Antibody Fv variants against a FeoC domain protein

The site on this target, a transcriptional regulator HTH-type FeoC domain-containing protein from Pseudomonadota, poses a problem of mixed charge. Lysines and arginines lie close to glutamates across a helix, a short loop and a strand, so a binder must accommodate both signs while displacing water from long, flexible side chains.

Target sequence: MIMSDLTSHLRSQGRAALRDLSYRFDTDPEALRGMLELLERKGRVRKLPGGTPCSGCSSCDPVAIELYEWVD

Starting Fv: VH: QVQLVQSGAEVKKPGASVKVSCKGSGYTFTDHFLHWVRQAPGQRLEWIGEIDPVDGKTKYNQKFKGRVTLTVDISASTAYMELSSLRSEDTAVYYCARFAALYNGKIGIWGQGTLVTVSS VL: DVVMTQSPLSLPVTPGEPASISCRSSQSLVDDDGDTYLNWYLQKPGQSPQLLIYGASNRLSGVPDRFSGSGSGTDFTLKISRVEAEDVGVYYCMQSFHTPYTFGQGTKVEIK

Numbering runs sequentially along each chain, without an antibody numbering scheme, and binder residues are labelled heavy or light. All structures and outcomes here are computed predictions rather than measurements, and real binding may differ.

The starting Fv is the baseline for heavy D31S + heavy V54Y + light D35Q. Heavy D31 in CDR-H1 forms a salt bridge with target R46, heavy V54 in CDR-H2 rests against target K47, L48 and P49, and light D35 in CDR-L1 pairs with target K42. Relative to the baseline, the mutant is predicted to strongly disfavor complex formation. It cannot be placed reliably on the target. Lost salt bridges are a plausible cause, though the substitutions are not separated here.

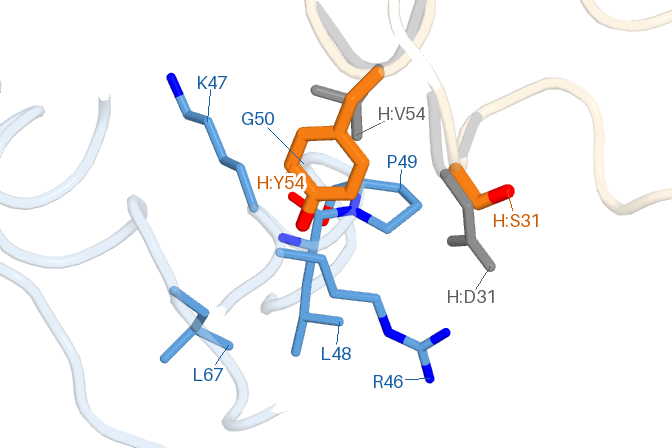
Heavy V54Y and D31S, overlaid on the baseline pose near target R46, K47, L48 and P49, with old side chains gray, new ones orange and target residues blue. Throughout, dashed lines are the polar contacts of just the one model drawn; the text follows the consensus of the predictions, so the two can differ.

Heavy D52R reverses a CDR-H2 charge that sits near the similarly negative target E40. With this substitution, the Fv is expected to bind more loosely, and the baseline stays. The modelled pose is uncertain, so contacts offer no explanation.

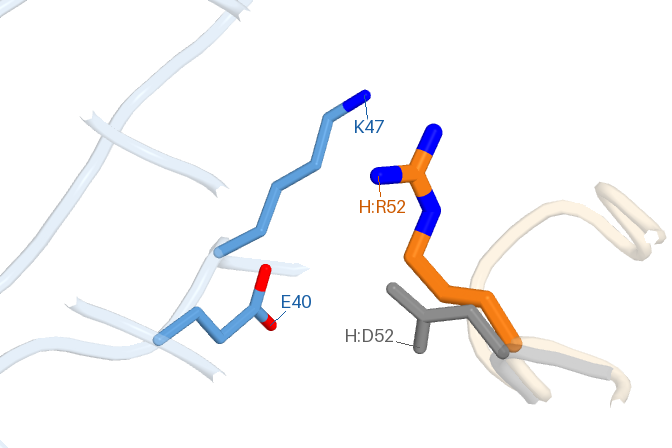
Heavy D52R, overlaid on the baseline pose beside target E40 and K47.

Heavy D31Y + light Y37W + light T99F puts new aromatic side chains on both chains. Heavy D31 pairs with target R46, light Y37 in CDR-L1 only grazes target L38 and K42, and light T99 in CDR-L3 makes no lasting contact. Compared with the baseline, the mutant ranks higher for predicted binding, and all three substitutions carry forward. Light W37 lies against target L38, R41 and K42, light F99 brushes target R41, and heavy Y31 still touches target R46 without the salt bridge. The larger indole probably covers the leucine and the hydrocarbon stems of the basic residues better, but its share of the gain is not isolated.

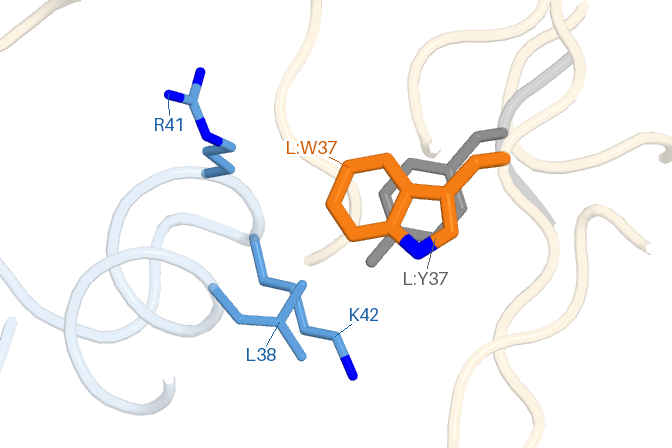
Light Y37W with target L38, R41 and K42.

Light D35Y replaces an aspartate that both touches target K42 and pairs with its charge. The prediction is that this greatly disfavors the complex relative to the new baseline. No dependable pose emerges; either the missing charge or the added bulk could be responsible.

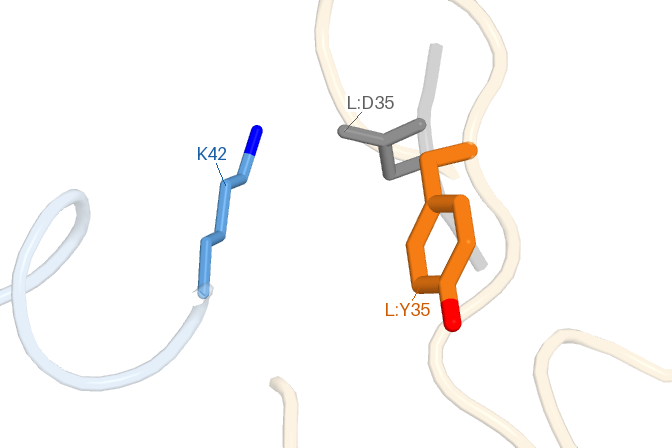
Light D35Y, superimposed on the baseline pose at target K42.

Heavy N104Q lengthens a CDR-H3 amide that makes only glancing contact with target K42. Once it is introduced, modelled binding is much looser. The mutant has no well-defined placement, and the faint original contact does not explain so large a loss.

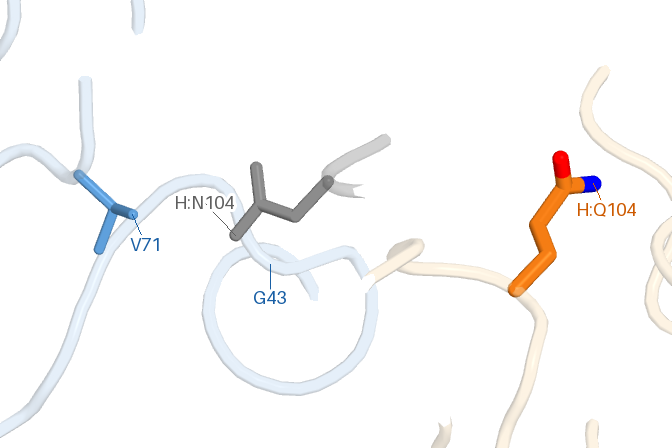
Heavy N104Q, superimposed on the baseline pose near target G43 and V71.

Heavy Y103W enlarges a CDR-H3 residue that leans on target K42 and R44 and shares a backbone hydrogen bond with that lysine. Against the baseline, it ranks lower for predicted binding. Tryptophan keeps the same contacts, which leaves the cause unclear, although the bigger ring may fit less comfortably.

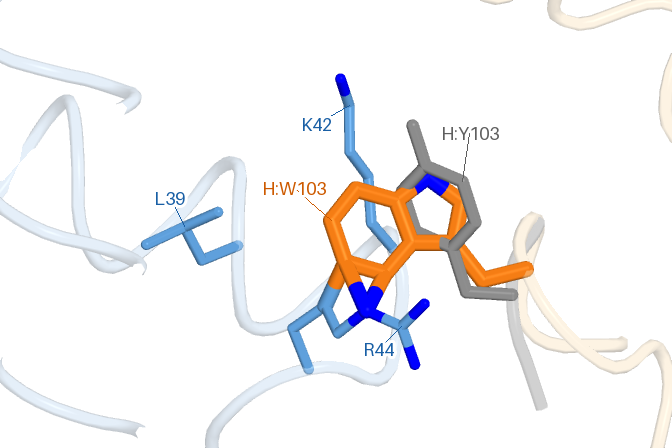
Heavy Y103W with target L39, K42 and R44.

Light Y101R changes the CDR-L3 tyrosine that hydrogen bonds to target R41. In the prediction, it seems to disfavor association. The hydrogen bond disappears and the new arginine sits close to target R41, so a polar partner has probably been traded for repulsion.

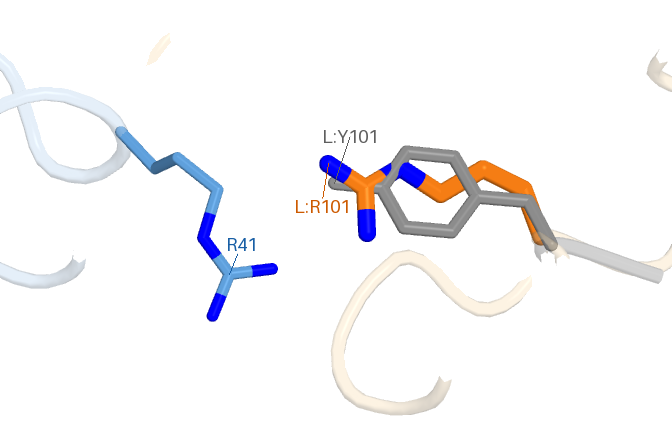
Light Y101R beside target R41.

Heavy Y103A removes the ring from the residue lying against target K42 and R44. With alanine in place, the Fv is expected to bind about as before, and the baseline keeps tyrosine. The backbone hydrogen bond to target K42 and the contact with target R44 survive, suggesting that the main chain matters more than the ring. Heavy K57 also ceases to approach the positive target K47, which might offset some lost packing.

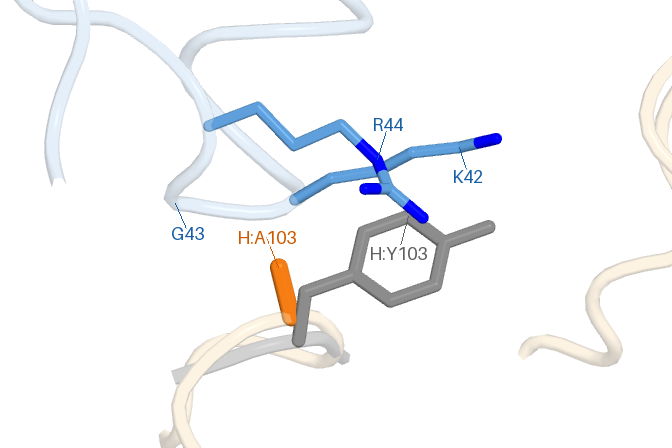
Heavy Y103A with target K42, G43 and R44.

Light D35Q, now on its own, exchanges the carboxylate paired with target K42 for a longer, neutral amide. The mutant ranks far below the baseline for computed binding. Its pose is unresolved, but the result suggests that polarity alone cannot stand in for the salt bridge.

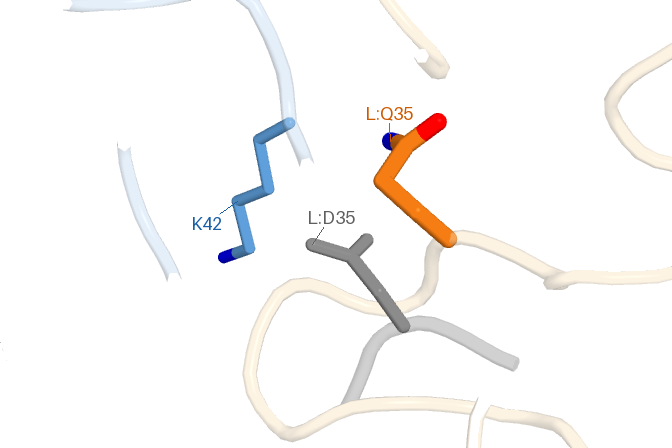
Light D35Q beside target K42.

Heavy F33Y + heavy D52F + heavy L102G alters every heavy CDR. Heavy F33 contacts target E40 and R41, heavy D52 lies near target E40, and heavy L102 rests on target K42. Together the substitutions are predicted to weigh heavily against complex formation. No trustworthy pose is available. A buried hydroxyl, crowding or a more flexible CDR-H3 could each contribute.

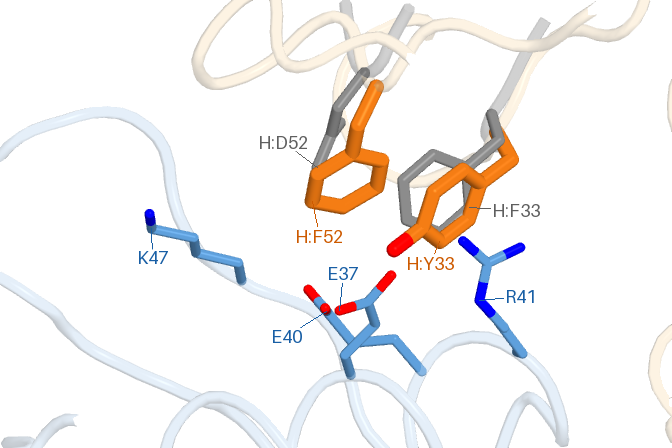
Heavy F33Y and D52F with target E37, E40, R41 and K47.

Heavy F33W + heavy V54Y + heavy Y103Q changes the phenylalanine over target E40 and R41, the valine along target K47 to P49, and the tyrosine against target K42 and R44. The resulting Fv is expected to bind far more weakly, and its position on the target is uncertain. Larger rings may overfill the interface, but heavy V54Y, here as earlier, cannot be judged apart from its companions.

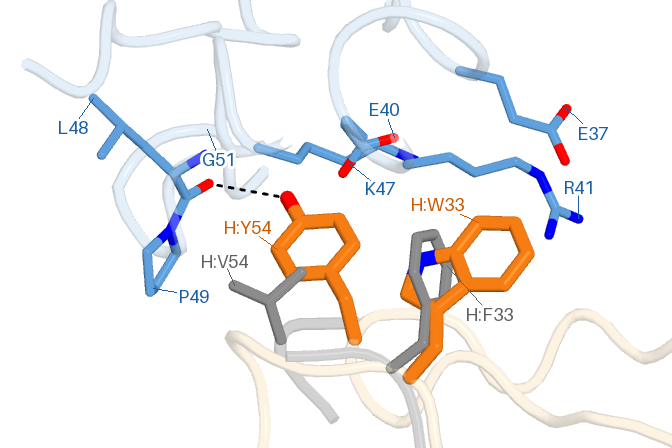
Heavy V54Y and F33W with target E40, R41, K47, L48 and P49.

Light D35N keeps nearly the shape of the aspartate facing target K42 while removing its charge. Set against the baseline, it ranks much lower for predicted binding, with no reliable pose. Since asparagine, glutamine and tyrosine all fare badly despite their different sizes, the negative charge is the likely requirement.

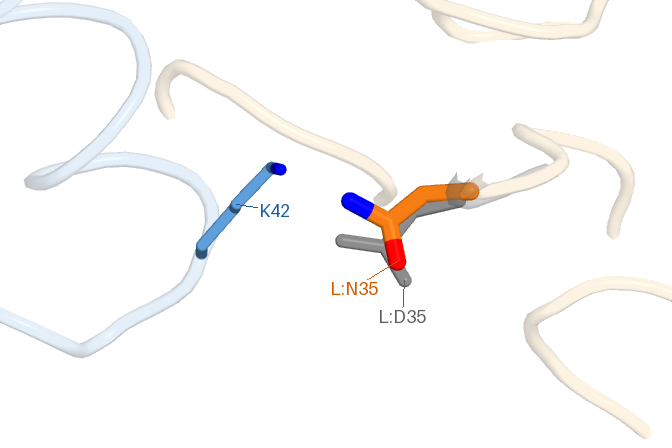
Light D35N, overlaid on the baseline pose at target K42.

Heavy Y31H puts a smaller ring where tyrosine lies against target R46. Relative to the baseline, it is predicted to favor complex formation, and it is kept. Histidine maintains that contact, while heavy A101 in CDR-H3 now meets target K42. The compact ring may let the heavy chain settle more closely.

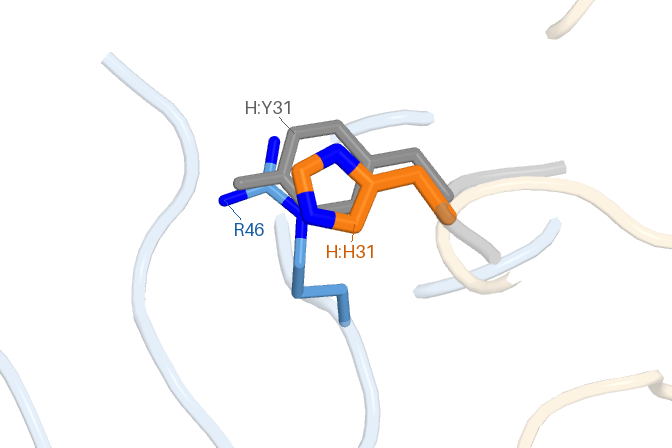
Heavy Y31H beside target R46.

Heavy H31Y + heavy D52S + heavy Y103G restores tyrosine against target R46, removes the acid near target E40, and strips the side chain touching target K42 and R44. With these substitutions, modelled binding is looser, so the baseline stands. Heavy Y31 still touches target R46, heavy S52 has no stable partner, and heavy G103 retains only the backbone hydrogen bond. Heavy K57 also comes near the positive target R33. Undoing the histidine probably costs something, and glycine may add to the loss.

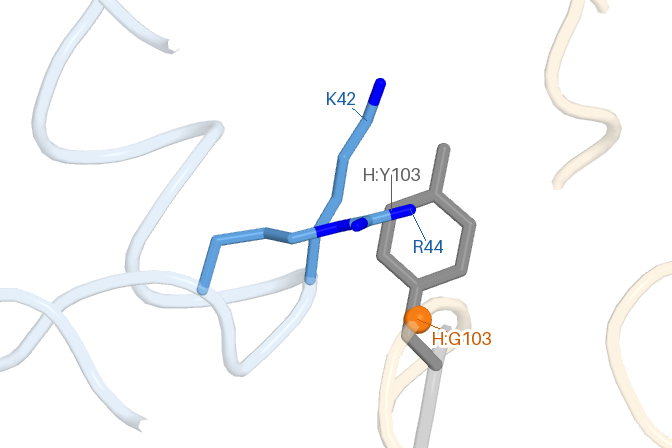
Heavy Y103G with target K42 and R44.

Heavy D52R is tried again on the current baseline, where the aspartate still neighbors target E40. The mutant ranks higher for predicted binding and becomes the baseline. Heavy R52 forms a salt bridge with target E40 and lies along target K47 despite their shared charge. Heavy H31 gains a hydrogen bond to target R46, while heavy V54 loses touch with target L48. Turning repulsion into attraction is a likely benefit, yet the same substitution hurts the starting Fv. It presumably depends on support from one or more of heavy H31, light W37 and light F99.

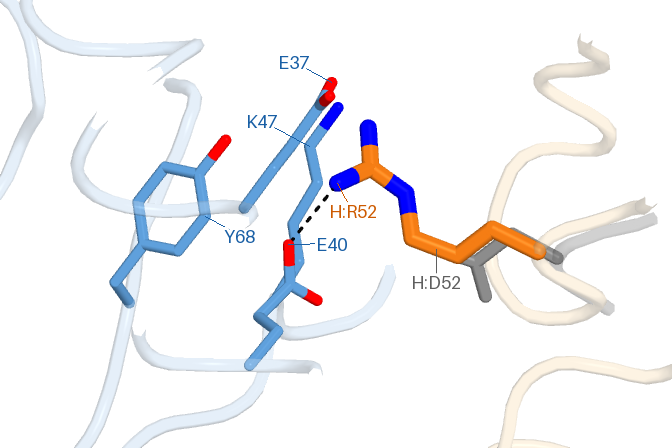
Heavy D52R with target E37, E40, K47 and Y68.

The best design overall is the starting Fv with heavy D31H + heavy D52R + light Y37W + light T99F. It ranks far above the start for predicted binding, and its interface is modelled with confidence.

Final Fv: VH: QVQLVQSGAEVKKPGASVKVSCKGSGYTFTHHFLHWVRQAPGQRLEWIGEIRPVDGKTKYNQKFKGRVTLTVDISASTAYMELSSLRSEDTAVYYCARFAALYNGKIGIWGQGTLVTVSS VL: DVVMTQSPLSLPVTPGEPASISCRSSQSLVDDDGDTWLNWYLQKPGQSPQLLIYGASNRLSGVPDRFSGSGSGTDFTLKISRVEAEDVGVYYCMQSFHFPYTFGQGTKVEIK

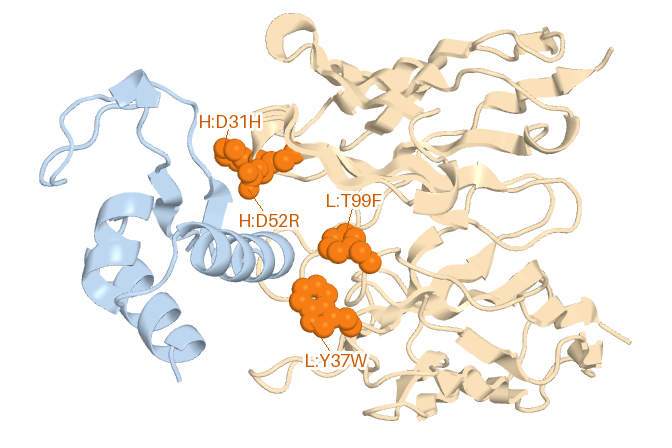
The whole final complex, with the target pale blue, the binder pale orange and side chains that differ from the start as orange spheres.

The predictions favor a binder organized around target R41 and K42. The lysine takes carboxylates from light D31, D33 and D35, plus backbone hydrogen bonds from heavy L102 and Y103. The arginine pairs with heavy E50 and hydrogen bonds to light Y101, amid the rings of heavy F33, light W37 and light F99. With those light-chain rings present, histidine is preferred to tyrosine at heavy 31, against target R46. In that setting arginine suits heavy 52, opposite target E40, while heavy D55 pairs with target K47 and heavy K57 and K59 with target E37.

The same predictions argue against neutralizing light D35, putting arginine at light 101 or lengthening heavy N104. Heavy 103 accepts tyrosine or alanine but does worse with tryptophan. Larger side chains at heavy 33 and 54 also deserve caution, although that evidence comes only from combined substitutions.